# Minibinder edits at the surface of THEM4

The target was acyl-coenzyme A thioesterase THEM4.

Target sequence: MENPFGFQVKPEIKNGGEFVYIECTPAEHLQGWANILHGGILSTLLDEAITYVGISTFNQPAVTAQLEVRFRNPAPTCVKLHVCAERIKVSKRLVEAKAAVTLGDGTLIATGTGKVMPVSESFAPKSP

Starting minibinder: SPYFVFFPAAIFYYGGDPLERAREFLRQLEEAAAEAEDPEDKRAFREIAEQVRELIRYLERQQQ

Structure prediction before any mutation:
Amino acid sequence: MENPFGFQVKPEIKNGGEFVYIECTPAEHLQGWANILHGGILSTLLDEAITYVGISTFNQPAVTAQLEVRFRNPAPTCVKLHVCAERIKVSKRLVEAKAAVTLGDGTLIATGTGKVMPVSESFAPKSP
Amino acid sequence: SPYFVFFPAAIFYYGGDPLERAREFLRQLEEAAAEAEDPEDKRAFREIAEQVRELIRYLERQQQ
Repeated sequence: MENPFGFQVKPEIKNGGEFVYIECTPAEHLQGWANILHGGILSTLLDEAITYVGISTFNQPAVTAQLEVRFRNPAPTCVKLHVCAERIKVSKRLVEAKAAVTLGDGTLIATGTGKVMPVSESFAPKSP
Repeated sequence: SPYFVFFPAAIFYYGGDPLERAREFLRQLEEAAAEAEDPEDKRAFREIAEQVRELIRYLERQQQ
């Protein structure tokens, strides 16, 4: 399935959705200010990872219904980012997860928490 | 306090009319709230549903 933002995103999913890992090198045009990666892109990366926790856990279409993001440090464009999400709560209709974006040297760029819920197939993106 | 950053992906980025998608999302949230057994989950779904209702009111005004 194609990433809606055109990133080269290949999530690694571990232990049935307990952990999700994404690597991404956002292109220069995704800057918000002077070669600094736009906060919306960071939020999208956090959302993507958190959503995959939910999809993998429910094994059905799911969406992030609520996301909270905190920006810690600026990130440059054109640098590899590491996004790691962790499942923190599972119930029948809701998964809660947290995620972080870091640089290769461990610098914390942004964090997020989200609530993911299953949705009907008609609401989810259509598969080919 | 933390701020809400992100609802609109489920409504705006999957194609279709945003108002129709928001109304359908609200319906699914309300169903999830009614069916949830965990009181914390039920409260979360209701809280998100209220935020989507506010979004729907905004979108309806924009179509006037």

All structures and outcomes below reflect how a computational model saw the interface, and none was measured at the bench.

## The binder's strand and the target's sheet

The first variant combined F6→V, in the binder's strand, with Y13→G in helix 1. F6 had packed against target L67, while Y13 had no steady contact. The variant outperformed the starting design in silico and became the template. V6 only grazed L67 and G13 made no lasting contact, so neither explains the gain directly. Elsewhere, binder Q51 gained a hydrogen bond to target Q66.

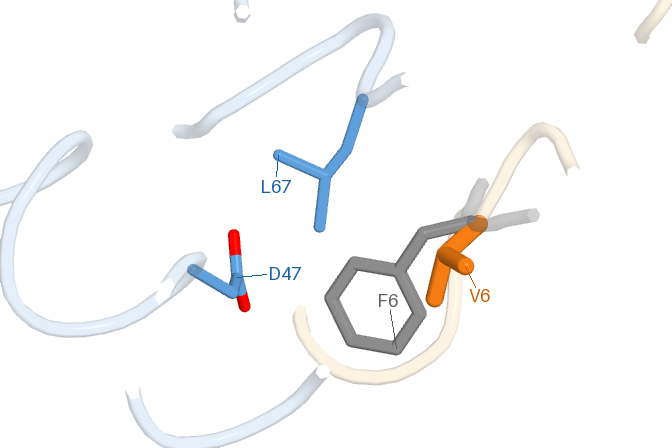
F6→V beside target D47 and L67, with the old side chain gray, the new one orange and target residues blue. The close-ups each come from a single predicted structure, whose polar contacts are dashed; the discussion ignores those that don't recur across predictions.

V6→K was paired with F25→W in helix 2, where F25 had lain against target V63, A65, M117 and F123. The pair was predicted to weaken binding and was dropped. K6 formed a salt bridge with target D47, but W25 traded A65 for V119, and binder Q28 lost its hydrogen bonds to target S120. The larger ring may have crowded its neighbor.

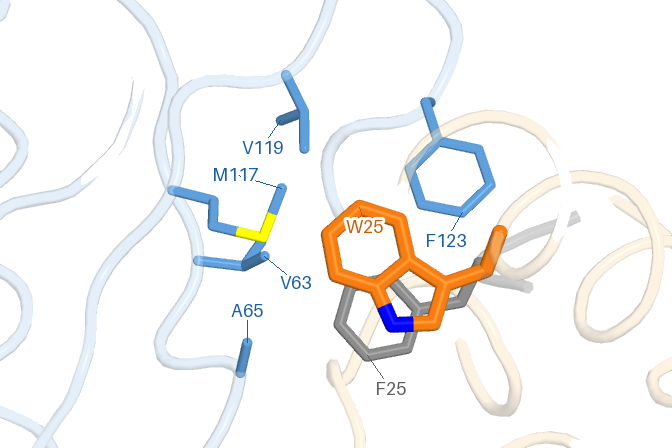
F25→W among target V63, A65, M117, V119 and F123.

F7→K and I48→V altered a loop residue that brushed target A65 and a helix 3 residue that packed on A65 and Q66. This variant ranked far worse than the template. K7 made no steady contact, V48 kept only Q66, and binder Q51 lost its hydrogen bond. Both edits probably removed nonpolar cover from A65.

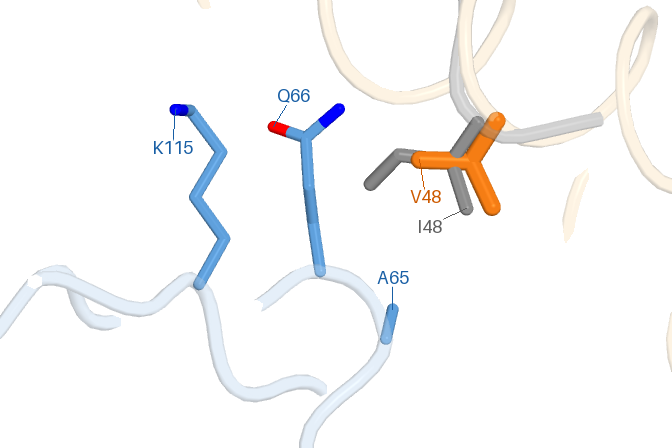
I48→V near target A65, Q66 and K115.

F4→M in the strand came with E37→R in a loop. F4 had lightly touched target E68 and V69, and E37 had just reached target K92. The ranking was essentially unchanged, and the template was retained. M4 packed on target R70, while R37 found no steady partner. Neither position appeared to contribute much in this template.

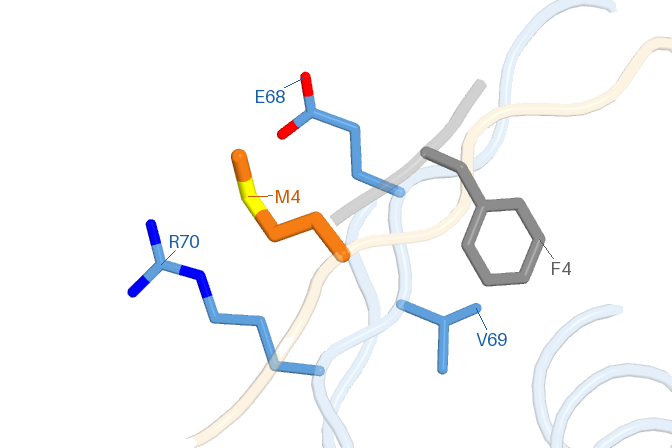
F4→M near target E68, V69 and R70, with the old binder laid onto the new pose.

## The flanks at target F123 and K89

R21→L and E24→V replaced charged helix 2 residues that both packed on target F123, with R21 also hydrogen-bonding to its backbone. The edits were predicted to destabilize the complex severely. The pose shifted, and although V24 stayed against F123, L21 scarcely reached it. Arginine can lay its long chain against a ring while donating a hydrogen bond, a combination leucine cannot supply.

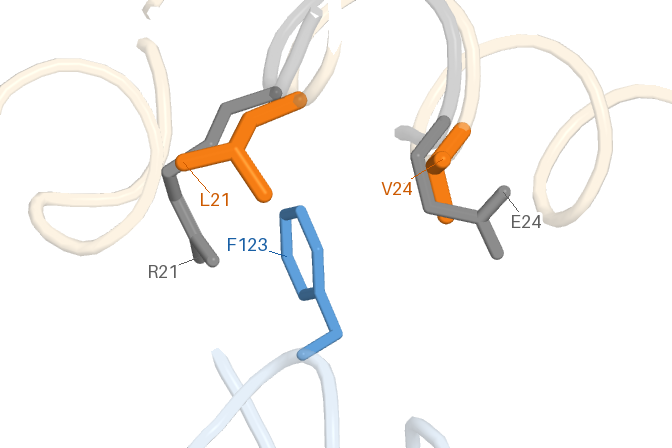
R21→L and E24→V beside target F123.

The next edits were E35→Y and D41→Y. E35, in helix 2, had formed a salt bridge with target R93, and D41, in helix 3, had hydrogen-bonded to target S91 and packed on L94. The variant underperformed in silico. Y35 made only glancing contact with R93, while Y41 hydrogen-bonded to target K89 and rested on S91 and L94. These contacts apparently did not repay the loss of acidic groups beside a basic patch.

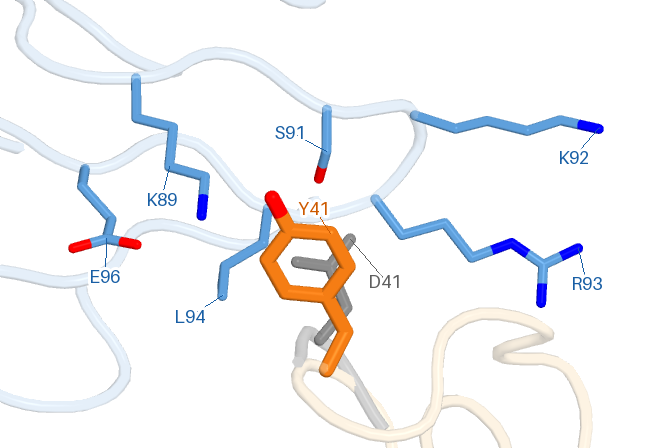
D41→Y near target K89, S91, R93 and L94.

E40→W and D41→W acted on the same patch, where E40 had formed a salt bridge with target K89 and D41 had bonded to S91. This variant ranked far below the template. It could not be placed on the target with confidence, so no new contacts could be assigned. Adjacent tryptophans were plausibly too bulky and nonpolar for this charged edge.

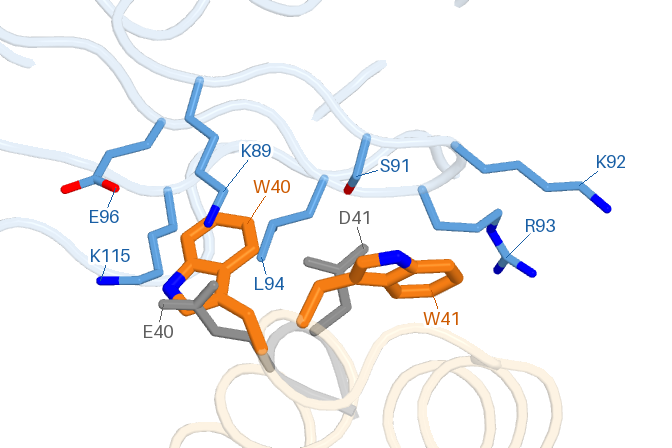
E40→W and D41→W with target K89, S91, L94 and K115.

R21→E was combined with A32→Y, also in helix 2. R21 had held target F123, whereas A32 had barely met target R93 and M117. Binding was predicted to weaken. Y32 packed on R93, M117 and P118 and hydrogen-bonded to the P118 backbone, but E21 largely let go of F123, and binder Q28 lost its bonds to target S120. The added contacts seemed insufficient to offset these losses.

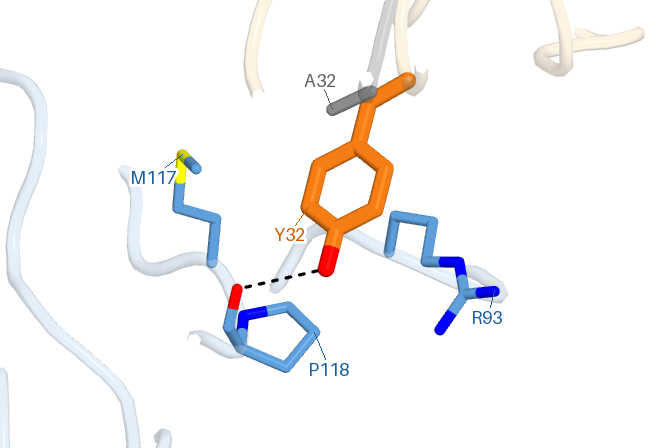
A32→Y beside target R93, M117 and P118.

A10→K, in helix 1, accompanied R21→M. A10 had packed on target V63, and R21 had both packed on and bonded to target F123. The variant ranked worse, leaving the template in place. K10 exchanged V63 for a salt bridge with target D47, and M21 kept the packing without the hydrogen bond. That bond may matter in its own right, although the lysine could also account for the decline.

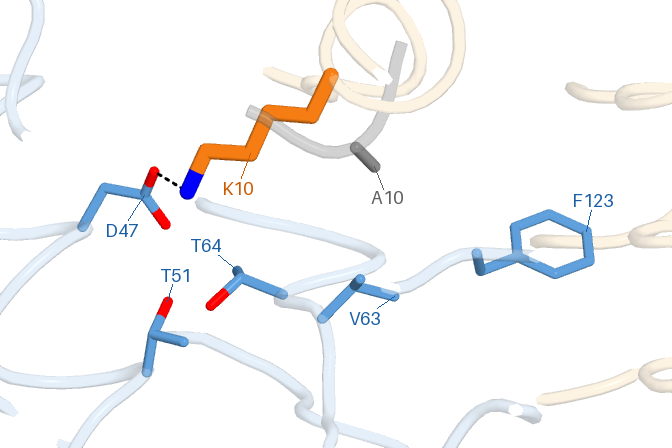
A10→K near target D47, T51, V63 and T64.

## The acidic helix and the nonpolar patch

V6→F restored the original strand residue, while A9→Q lengthened a side chain in helix 1. V6 had been in marginal contact with target L67, as had A9 with target D47. The edits were predicted to strengthen binding, and both entered the template, alongside G13. F6 still only grazed L67, but Q9 packed on D47 and hydrogen-bonded to target E48. Glutamine was the likelier contributor, since its neutral amide can donate hydrogen bonds to acidic groups.

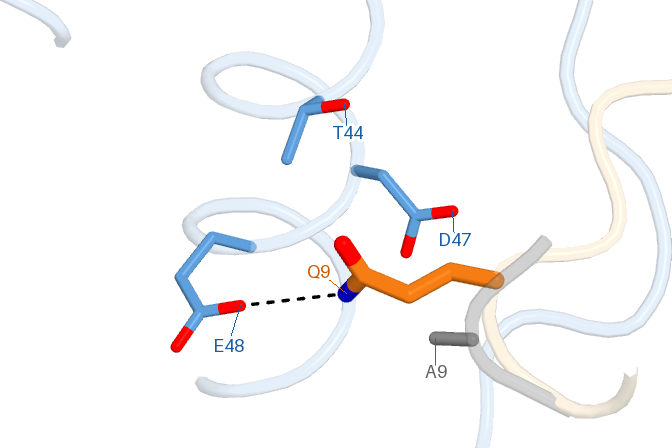
A9→Q beside target T44, D47 and E48.

F25→L and Q28→M changed the face of helix 2. F25 had spanned target V63, A65, M117 and F123, while Q28 had packed on target V119 and hydrogen-bonded to S120. The variant outperformed the template in silico and replaced it. L25 retained only F123, and M28 lay against V119 and F123. Binder Y3 and I48 also gained packing on target E68 and K115, respectively. A smaller residue at 25 may have let the binder settle differently.

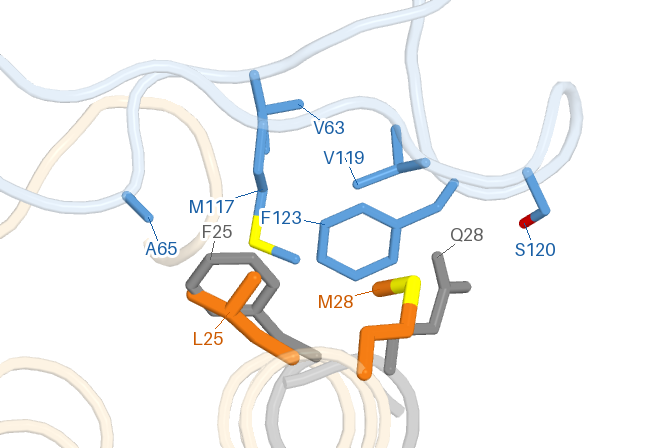
F25→L and Q28→M among target V63, A65, M117, V119, S120 and F123.

A32→Y was tried again, now with I48→P. A32 had skimmed target R93 and M117, and I48 had packed on target A65, Q66 and K115. The complex was predicted to be much less stable. Y32 made its earlier contacts, but P48 barely reached A65, the pose moved, and binder F4 lost its backbone hydrogen bond to target V69. Proline lacks a backbone NH and probably disturbed helix 3.

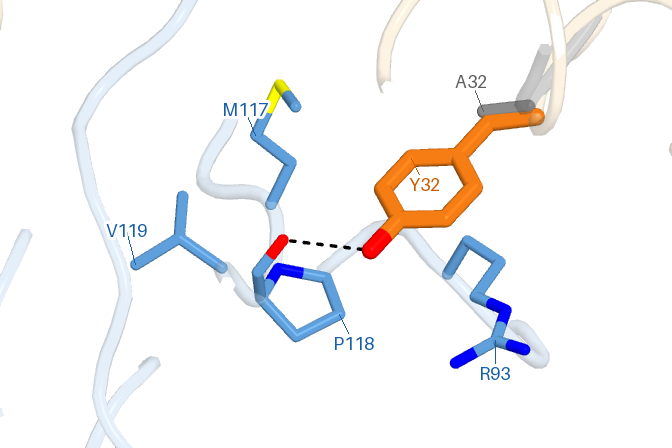
A32→Y near target R93, M117, P118 and V119.

Q9→G was paired with M28→L. In this template, Q9 packed on target T44 and D47 and hydrogen-bonded to D47, through a backbone group, and to E48. M28 covered target V119 and F123. The variant ranked worse. G9 kept only a faint contact with D47, L28 lost V119, and binder F6 lost its packing on target V69 and F71. Either shortened residue could have been responsible.

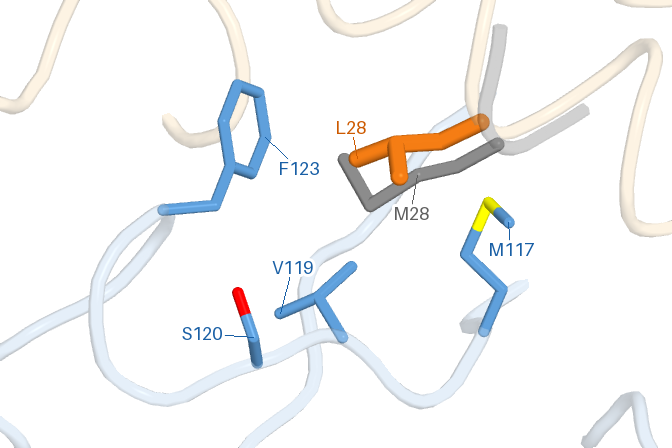
M28→L near target M117, V119, S120 and F123.

Y14→F and L25→M were conservative edits to a loop residue resting on target P125 and a helix 2 residue resting on target F123. Together they underperformed in silico. F14 stayed on P125, while M25 packed on target A65 instead of F123. Loss of the F123 contact was a possible cause, though an effect of removing the tyrosine hydroxyl could not be excluded.

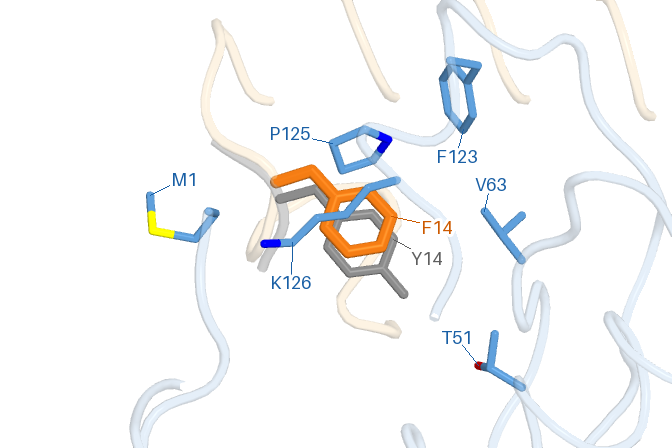
Y14→F near target V63, F123, P125 and K126.

## The strand edge and the rim

F4→W and R21→W altered opposite sides of the interface. F4 by now packed on target F71 and shared a backbone hydrogen bond with V69, while R21 still held target F123. A large loss of binding was predicted. No reliable pose emerged, so contacts could not explain the result. Tryptophan may have been too large at either site.

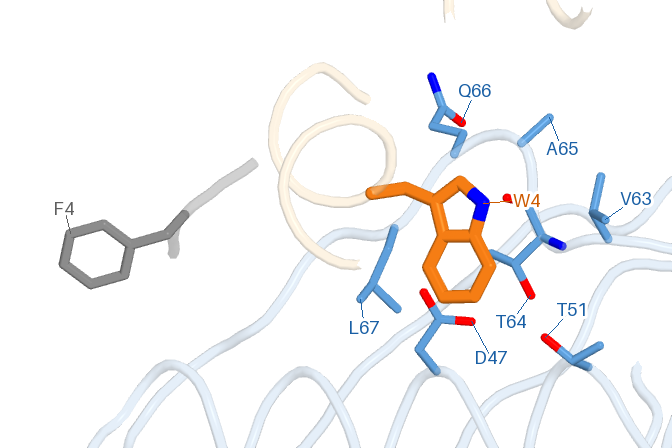
F4→W with target D47, T51 and V63 to L67, the variant laid onto the earlier design's pose.

D41→N and F45→H both lay in helix 3. D41 had hydrogen-bonded to target S91, and F45 had packed on target R93, L94 and M117. The variant ranked about level with the template and was not adopted. N41 kept S91 and added a bond to the K92 backbone. H45 lost M117 but still packed on R93 and L94 and bonded to the R93 backbone. Similar shapes apparently sufficed, with no strict need for a charge at 41.

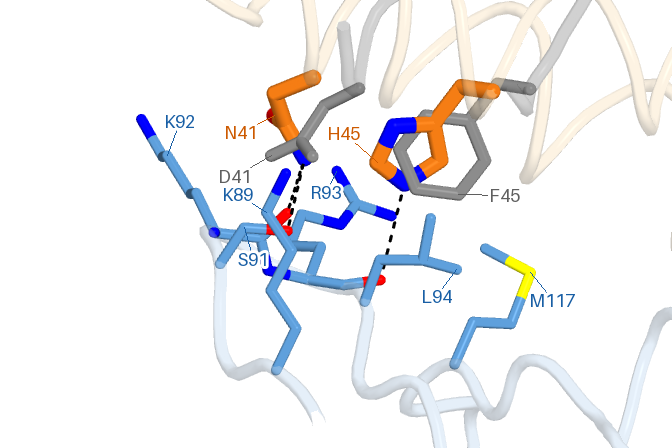
D41→N and F45→H beside target K89, S91, K92, R93, L94 and M117.

Q9→E and F45→D replaced the amide facing target T44, D47 and E48 and the ring covering target R93, L94 and M117. The variant underperformed by a wide margin in silico. E9 sat close to the like charges of D47 and E48, and D45 hardly touched L94. Binder E40 and D41 also lost their links to target K89 and S91. Repulsion and lost packing probably both contributed.

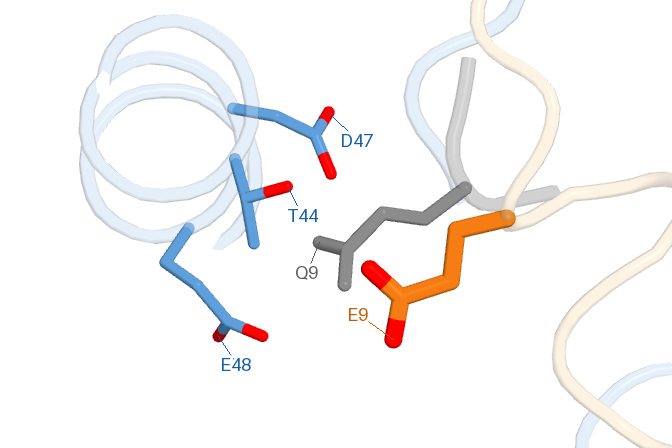
Q9→E beside target T44, D47 and E48.

E24→T and M28→Q changed helix 2 residues that both packed on target F123, with M28 also covering V119. Predicted binding hardly changed, and the template stood. T24 stayed on F123, while Q28 packed on V119 and restored the hydrogen bonds to target S120. Polar bonding and nonpolar packing seemed interchangeable at 28, suggesting that the earlier gain owed more to L25 than to M28.

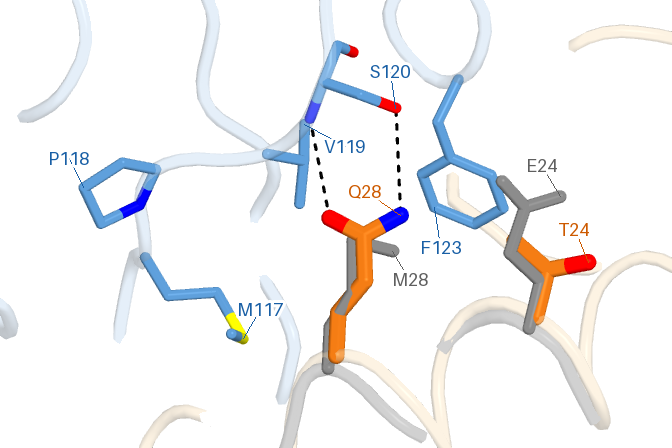
E24→T and M28→Q near target V119, S120 and F123.

F4→Y was combined with Q9→Y. F4 had engaged target V69 and F71, and Q9 had engaged target T44, D47 and E48. The edits were predicted to destabilize the complex. Y4 packed on target Q66 instead, and Y9 kept only T44. Binder F6 lost target F71, and binder P8 lost target T64 and A65, consistent with the strand slipping out of position.

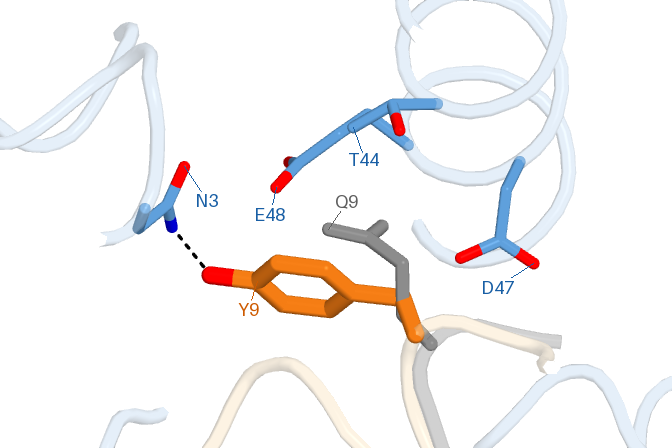
Q9→Y near target N3, T44, D47 and E48.

## The resulting design

The best design was the template produced by F25→L and Q28→M, which also carried A9→Q and Y13→G, with position 6 back to phenylalanine. It ranked far better than the starting design, and its interface was predicted with confidence.

Final minibinder: SPYFVFFPQAIFGYGGDPLERARELLRMLEEAAAEAEDPEDKRAFREIAEQVRELIRYLERQQQ

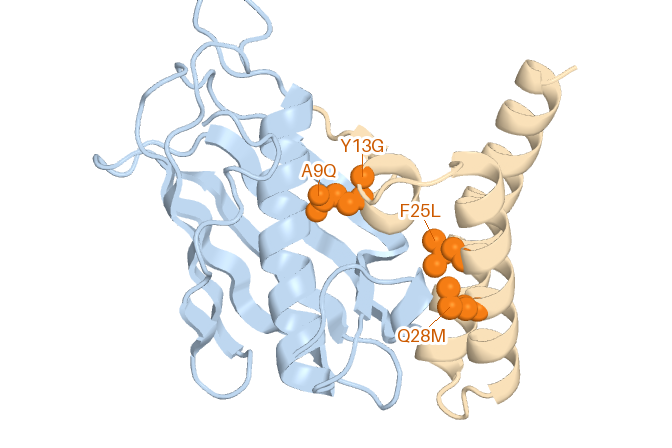
The final complex, with the target pale blue, the binder pale orange and side chains that differ from the start as orange spheres.

## What THEM4 wants from a binder

Because edits came in pairs, preferences at single positions remain inferences. The predictions favored a binder strand paired through its backbone with target L67 and V69, with F4 and F6 against target F71. They also favored neutral, hydrogen-bonding Q9 at target D47 and E48, and small A10 against target V63.

Around target F123, the favored set was R21 for packing and a backbone hydrogen bond, leucine at 25, and methionine or glutamine at 28 to reach target V119. Helix 3 fared best with a ring at 45 over target R93 and L94, and isoleucine at 48 over target A65, Q66 and K115. The basic edge suited acidic E35 and E40, facing target R93 and K89, and a small hydrogen-bonding residue at 41, facing target S91.

The predictions disfavored replacing R21, placing acids at 9 and 45, shortening I48 or making it proline, and crowding the rim with tryptophan or tyrosine. New contacts alone were not enough: variants with lysine salt bridges to target D47, or with the extensive packing of Y32, all ranked below their templates.